The target is a chromate resistance protein from an Acidobacteriota bacterium, or possibly one domain of it.

Target sequence: MKKQYLNRSWVTRPRPGIDRVSSAWLIRRFIDPNAKFVFSDDPKRHPDAIPFDMFQAGGFGHRGEDCTFENLRKEFAIRDPKVATLAEIIHDADLADEKFGQGEGLGLDRVLIGWAQQGISDEELLRRGMELIDGLYHSSM

Starting binder, a nanobody: QVQLVESGGALVQPGGSLRLSCAASGFTVRDYDLRWYRQAPGKEREWVAGMQSGSDLKSYEDSVKGRFTISRDDARNTVYLQMNSLKPEDTAVYYCNVKLWRSYWGQGTQVTVSS

Co-folded model of the target and the binder:
Amino acid sequence: MKKQYLNRSWVTRPRPGIDRVSSAWLIRRFIDPNAKFVFSDDPKRHPDAIPFDMFQAGGFGHRGEDCTFENLRKEFAIRDPKVATLAEIIHDADLADEKFGQGEGLGLDRVLIGWAQQGISDEELLRRGMELIDGLYHSSM
Amino acid sequence: QVQLVESGGALVQPGGSLRLSCAASGFTVRDYDLRWYRQAPGKEREWVAGMQSGSDLKSYEDSVKGRFTISRDDARNTVYLQMNSLKPEDTAVYYCNVKLWRSYWGQGTQVTVSS
Repeated sequence: MKKQYLNRSWVTRPRPGIDRVSSAWLIRRFIDPNAKFVFSDDPKRHPDAIPFDMFQAGGFGHRGEDCTFENLRKEFAIRDPKVATLAEIIHDADLADEKFGQGEGLGLDRVLIGWAQQGISDEELLRRGMELIDGLYHSSM
Repeated sequence: QVQLVESGGALVQPGGSLRLSCAASGFTVRDYDLRWYRQAPGKEREWVAGMQSGSDLKSYEDSVKGRFTISRDDARNTVYLQMNSLKPEDTAVYYCNVKLWRSYWGQGTQVTVSS
């Protein structure tokens, strides 16, 4: 793990869906165990935070054929085979391009969207969402 | 019903320009993140450009920075991709994308840059 990514604030857009929720889970579990997550439409309000899935140069995001979760996995060389399986699930849920034929993520993403529509705060949405991703990770996929 | 219809794809010479349009219905383009992707024959669909809702933030894949510009016309509910200085490697079907409660895609428009 590179020290420049430890004990950092990470910024992303409000009302996180499955790509951002799973990316936050990946960050906290494999990259920065003490990560703090901040939600903002404007990354300039948080100049010391690392952006993920935002429309700003720098940070992490969609790259080539990959969603943000996949970009983070590759950039940090995370080789856990269960994370590789998650990457396929998150990709198909986020992009709906049927690249991997994995269907279970779409349902999870709809739950996240429904909670956001109920007015669940971004912080609580992330907490609940990361529990879902953690359960999926441990499901022996 | 959510629908995205791309148009404006054509055969052009290297160095030429095209503007692609994506007419949207069933949602308001101003309110959502908007993206363009492209897919060359035998390749995976790749992100090209994006535009964030609620701000004017835009981002581009490295190989198109400075040549392509994403924009929107809220009155026409349409997304655009202005493509300048086209190269043979830009040859692809171009797709418009929006993420509502799921991702939606148009049928694509073919851009061919012939050397």

The site spans target loops and helices, mixing charged residues (R13, D94, D109) with nonpolar ones (F55, L95). The nanobody meets it with its framework and all three complementarity-determining regions (CDRs). Numbering is sequential along each chain, not an antibody scheme, and residues are the binder's unless marked as the target's.

Every structure and effect on binding here is computed, not measured. Each mutant is built on, and compared with, the best design so far, called the incumbent.

## Mutant 1

Is D33->Q + L100->I expected to increase affinity for the target?

Result: No; a large decrease is expected. In the starting design, D33 of CDR1 forms a salt bridge with target R13 and rests against target F55, while L100 of CDR3 grazes target I113. The mutant cannot be placed reliably. Losing the negative charge is a plausible cause, though the replacements are not tested separately.

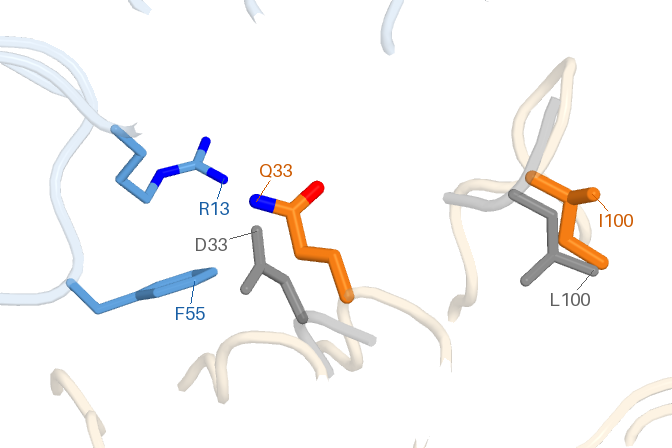
D33->Q + L100->I with target R13 and F55, showing old side chains in gray, new ones in orange and target residues in blue. Throughout, dashed lines are the polar contacts of just the one model drawn; only those that persist from model to model count as bonds in the text.

## Mutant 2

Can you tell me if R35->K + S59->G compromises binding?

Result: It doesn't; predicted binding strengthens, and this mutant becomes the incumbent. R35 of CDR1 pairs with target D53 but sits near the like charge of target R13, whereas K35 lies against target F55. In CDR2, glycine gives up most of the contact S59 has with that ring. Relief of repulsion may outweigh the lost salt bridge, but either replacement could be responsible.

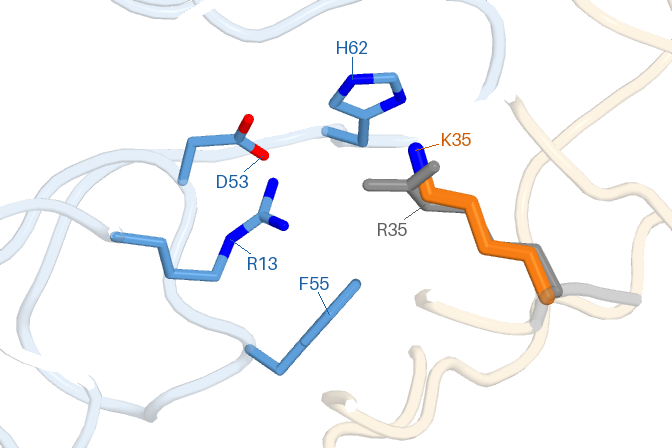
R35->K with target R13, D53, F55 and H62.

## Mutant 3

I'm curious: does G50->Y + S53->A leave the target bound more firmly than the incumbent does?

Result: No, far less firmly in the prediction. Within CDR2, G50 just brushes target F55, and S53 has no lasting target contact. No dependable binding arrangement emerges, perhaps because a tyrosine ring needs room that glycine does not.

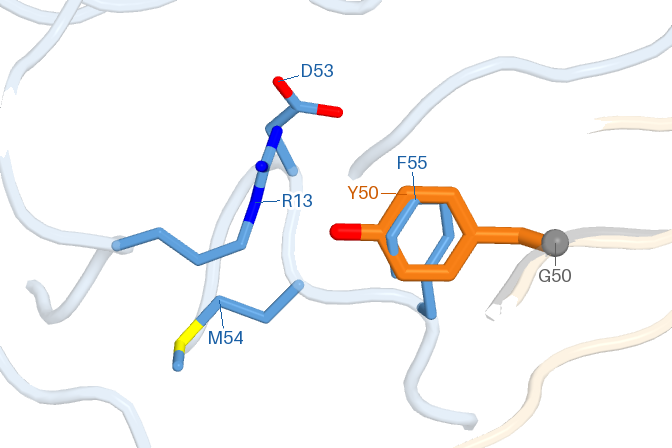
G50->Y laid onto the earlier design's pose, with target R13, D53, M54 and F55.

## Mutant 4

Does D33->A + R102->G disrupt association with the target?

Result: Yes, modelled association weakens. Alanine loses the salt bridge to target R13 and the packing against target F55, while glycine removes the faint CDR3 contacts of R102 with target A96 and L106. Framework W47 gains contact with target F55. The missing charge pair is the likeliest cost, although glycine may also loosen CDR3.

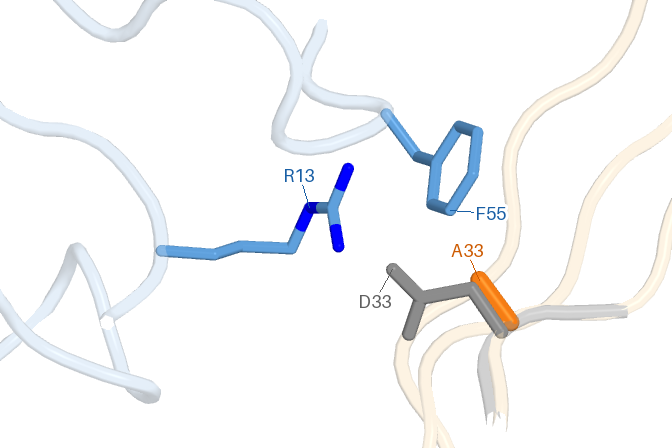
D33->A with target R13 and F55.

## Mutant 5

Is Q52->T + S103->W expected to raise affinity?

Result: No; a steep drop is expected. Q52 of CDR2 lies against target R13 and F55 and hydrogen-bonds to the backbone of target D41. S103 of CDR3 hydrogen-bonds to the backbone of target D94 and touches target L95. The mutant's placement is uncertain; threonine may be too short, tryptophan too bulky, or both.

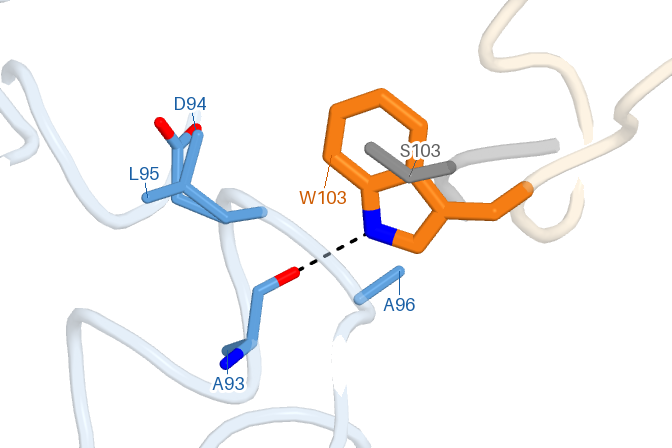
S103->W with target A93, D94, L95 and A96.

## Mutant 6

Can you tell me if W101->G compromises binding?

Result: Yes, predicted binding is compromised. W101 of CDR3 leans on target R110, whereas glycine only skims target D109 and I113. This lone replacement suggests that the tryptophan matters, probably because its broad aromatic face suits an arginine side chain.

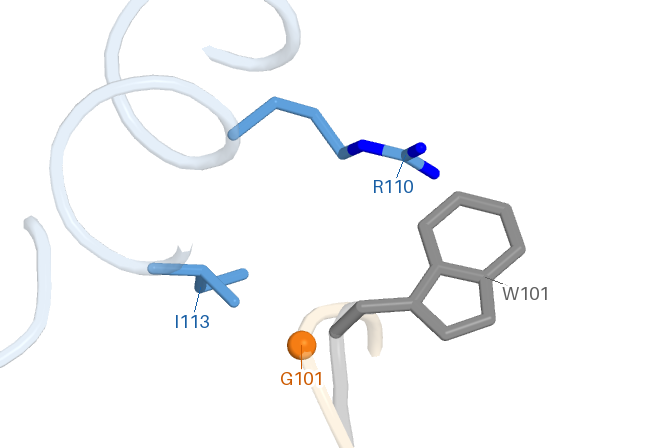
W101->G with target R110 and I113.

## Mutant 7

I'd appreciate your insight: does Q52->E + S53->W hold the target more firmly than the incumbent?

Result: No, the computed hold is much weaker. Q52 contacts target R13, F55 and the D41 backbone, S53 has no regular partner, and the mutant yields no trustworthy complex. Glutamate lacks glutamine's hydrogen-bond donor and might be repelled by target D41, while tryptophan could distort CDR2.

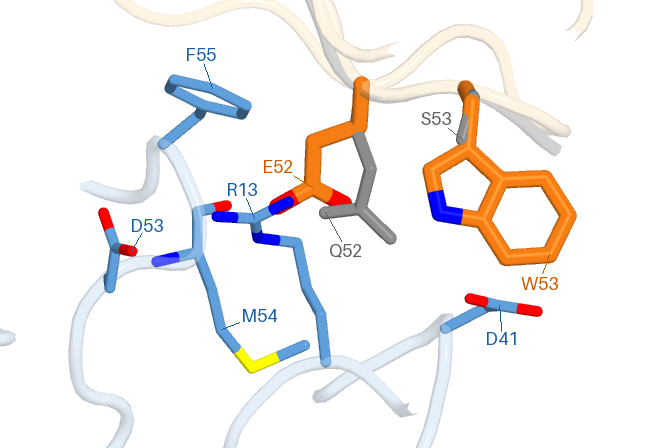
Q52->E + S53->W laid onto the earlier design's pose, with target R13, D41, D53, M54 and F55.

## Mutant 8

Does L57->Y disrupt the binder's association with the target?

Result: No, predicted association is essentially unaffected, and the incumbent stays. L57 of CDR2 lightly touches target D41, D42, P43, M54 and Q56. Tyrosine hydrogen-bonds to target D42 and settles against target D42, P43 and K44. The added contact brings no clear gain, possibly because these polar groups are equally well served by water.

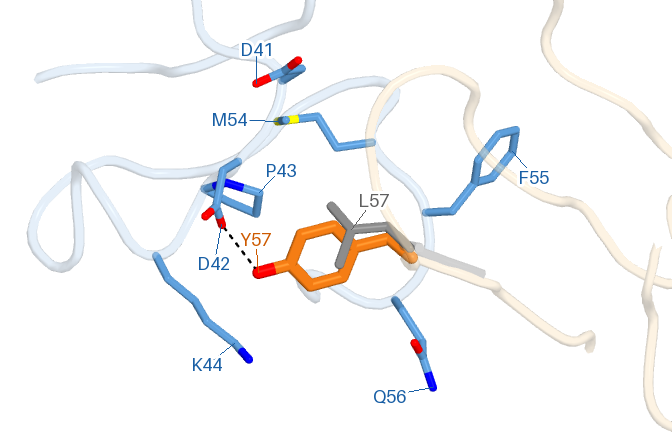
L57->Y with nearby target residues, including D42, P43 and K44.

## Mutant 9

Is S55->R + R102->V expected to increase affinity?

Result: No; a decrease is expected. S55 of CDR2 scarcely reaches target D41; arginine presses against it but approaches the positive charge of target R45. Valine turns the light contact of R102 with target L106 into closer packing. Repulsion at position 55 could explain the decline, as could losing arginine at 102.

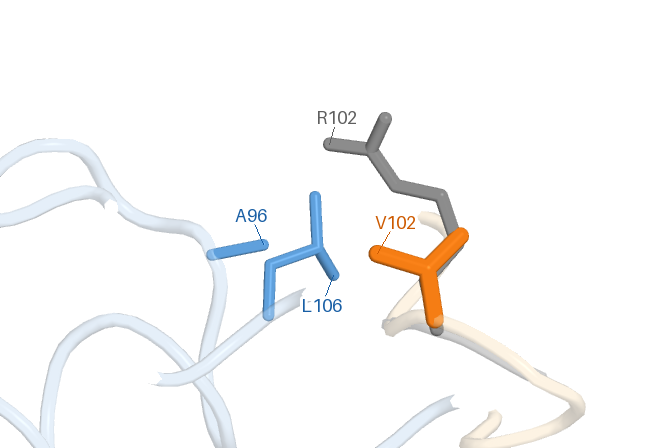
R102->V with target A96 and L106.

## Mutant 10

Can you tell me if S103->A compromises binding?

Result: No, modelled binding is about the same, so the incumbent remains. Alanine keeps the contact with target L95 but loses serine's hydrogen bond to the backbone of target D94. That bond therefore appears to contribute little.

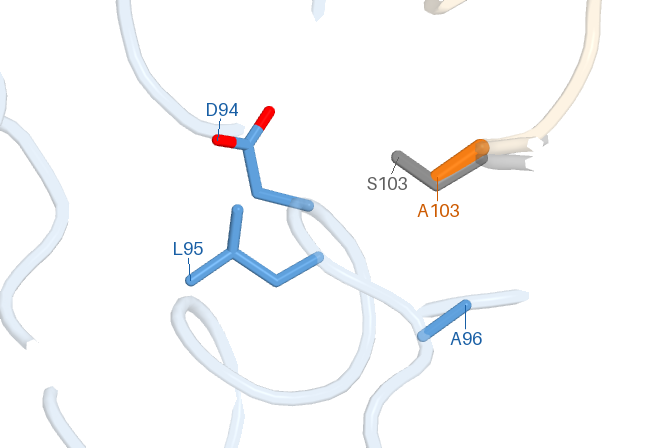
S103->A with target D94, L95 and A96.

## Mutant 11

I'm curious: does G59->A + S103->F leave the target more firmly bound?

Result: No, much less firmly by prediction. G59 sits at the edge of target F55, and S103 lies against target L95 and the D94 backbone. The mutant finds no convincing position. Phenylalanine may crowd that backbone, as tryptophan might in mutant 5, but the added methyl at 59 cannot be excluded.

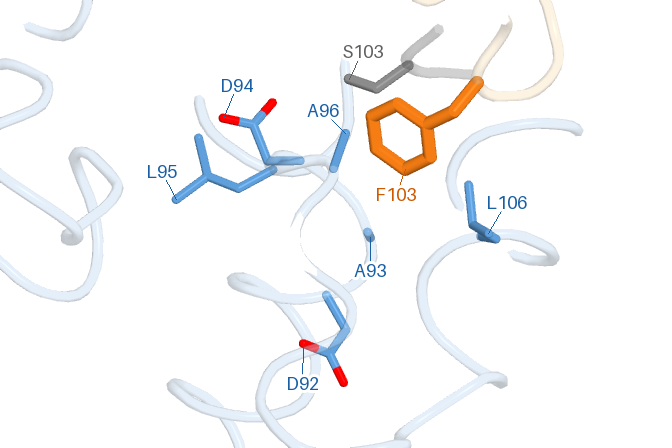
S103->F with target D92 through A96 and L106.

## Mutant 12

Does S53->A + S55->G disrupt association?

Result: No, predicted association is promoted, and both replacements carry forward. Position 53 stays without a consistent target contact, and glycine drops the faint touch of S55 on target D41. Elsewhere, Q52 now nestles against target D41, while K35 eases off target F55. Smaller residues may let CDR2 settle differently, though the contacts offer no clear explanation.

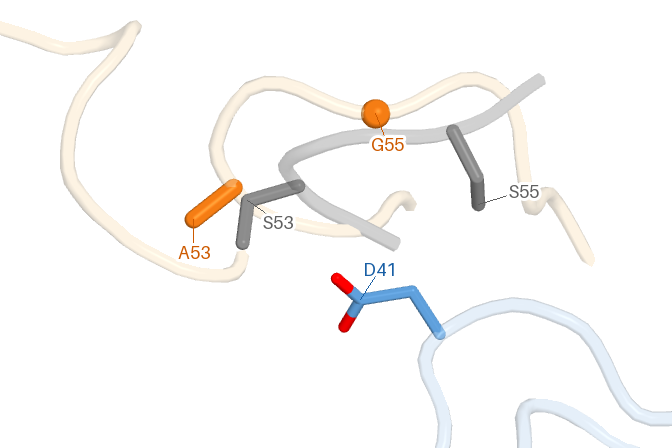
S53->A + S55->G with target D41.

## Mutant 13

Is D33->W + G50->V expected to improve affinity?

Result: No; a large loss is expected. D33 pairs with target R13, and both positions border target F55. No reliable complex is obtained for the mutant. Removing the acid and adding bulk beside the target's ring are both plausible causes.

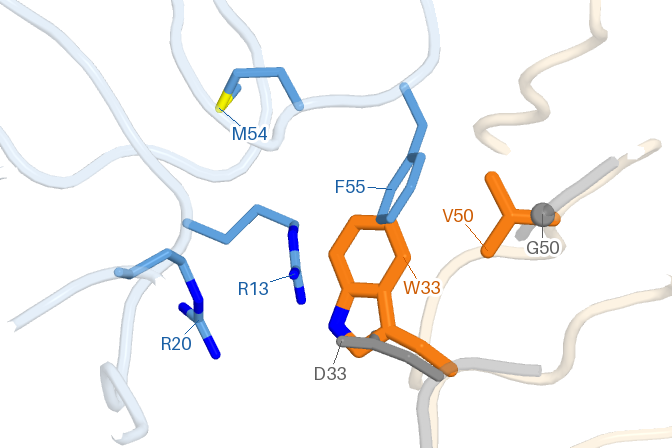
D33->W + G50->V with target R13, R20, M54 and F55.

## Mutant 14

Can you tell me if K35->R + G59->S compromises binding?

Result: Yes, computed binding suffers. Where K35 only grazes target F55 and H62, arginine packs against both and regains its salt bridge with target D53, but again approaches target R13. S59 returns to target F55, L57 loses its packing with target M54, and Q52 trades packing for a backbone hydrogen bond at target D41. This reversal of mutant 2 again fits charge repulsion, without separating the two replacements.

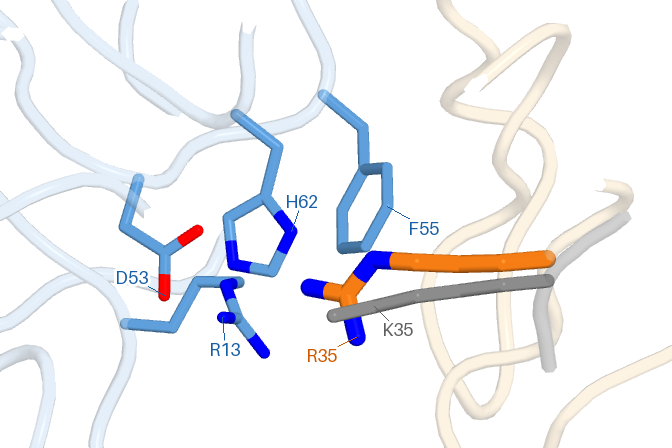
K35->R with target R13, D53, F55 and H62.

## Mutant 15

I'd welcome your insight: does V29->D leave the target bound more firmly than the incumbent does?

Result: Yes, far more firmly in the prediction, making this the new incumbent. Neither residue at this CDR1 position keeps contact with the target, so the effect seems indirect, perhaps through a reshaped loop. D31 gains a salt bridge with target R15, framework R45 forms a backbone-to-backbone hydrogen bond with target E65, and L57 meets target R13. In exchange, packing of D33 with target F55 and of Q52 with target D41 is lost, along with the salt bridge from K99 to target D94.

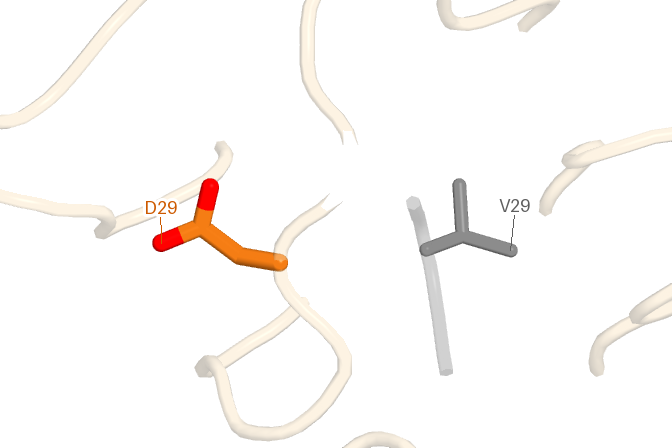
V29->D with the old binder laid onto the new pose and no target residue near enough to draw.

## Mutant 16

Does K58->E + R102->V disrupt association with the target?

Result: Yes, predicted association weakens. Position 58 of CDR2 only brushes target F55 with either charge. Valine again fits against target L106, while binder R45 loses its backbone bond to target E65. Both mutants carrying R102->V fare worse, which casts suspicion on it, but neither isolates it.

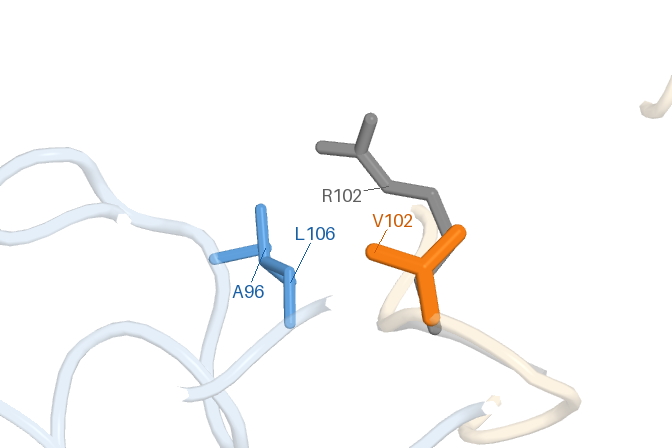
R102->V beside target A96 and L106.

## Mutant 17

Is G50->Y alone expected to increase affinity?

Result: No; a large decrease is expected. Tyrosine lies against target F55, which glycine hardly reaches. K35 and W47 also gain contact with that ring, and Q52 hydrogen-bonds to target D41. However, W47 loses its packing with target H62 and its backbone bond to target G64, and L57 leaves target R13. The bulk appears to displace the framework, and could also account for mutant 3.

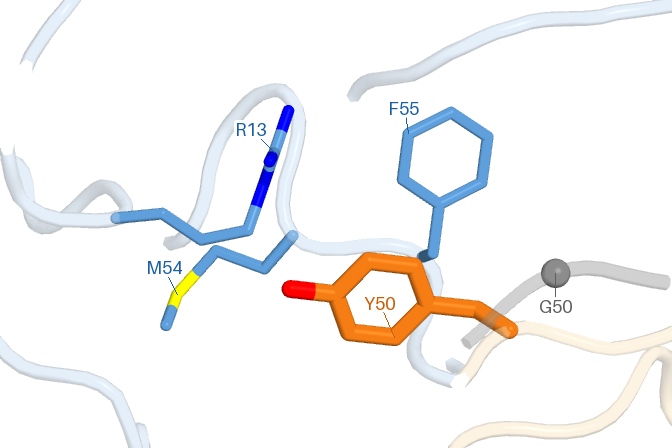
G50->Y with target R13, M54 and F55.

## The resulting design

The best design is mutant 15, carrying V29->D + R35->K + S53->A + S55->G + S59->G. Its predicted binding is far better than the starting design's, and its interface is modelled with confidence.

Final sequence: QVQLVESGGALVQPGGSLRLSCAASGFTDRDYDLKWYRQAPGKEREWVAGMQAGGDLKGYEDSVKGRFTISRDDARNTVYLQMNSLKPEDTAVYYCNVKLWRSYWGQGTQVTVSS

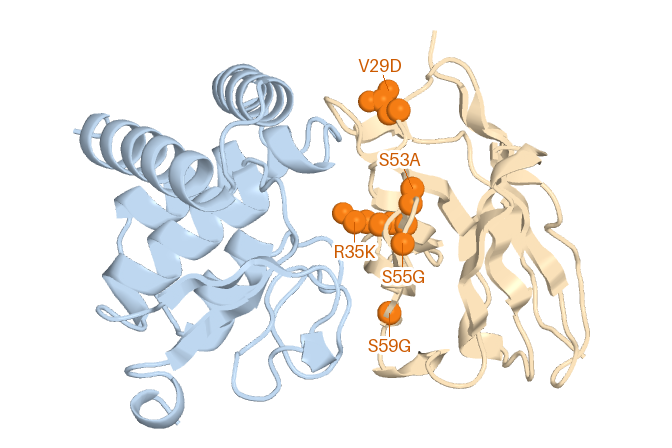
The whole final complex, with the target pale blue, the binder pale orange and side chains that differ from the start as orange spheres.

## What does this target want from a binder?

The predictions favor an acidic CDR1, with D31 and D33 pairing with target R15 and R13, and D29 apparently helping indirectly. In CDR3 they favor aromatic W101 against target L106 and R110, and a small residue, serine or alanine, at 103 beside target L95. In CDR2, nonpolar L57 covers target R13, P43, M54 and F55; tyrosine does about as well in an earlier design.

Other contacts come from positions never varied. K99 pairs with target D109, Y37 and W47 engage target H62, and W105 meets target L95. The backbones of R45 and W47 bond to those of target E65 and G64.

The predictions also favor glycine at 50, K35 together with G59, and A53 together with G55. They disfavor bulk at 50 and removal of the tryptophan at 101. On the weaker evidence of paired replacements, they argue against losing the acid at 33, replacing Q52 or R102, putting large rings at 103, and placing arginine at 35 or 55 near the target's own arginines. Overall, they favor matched charges and room around target F55 over simply adding contacts.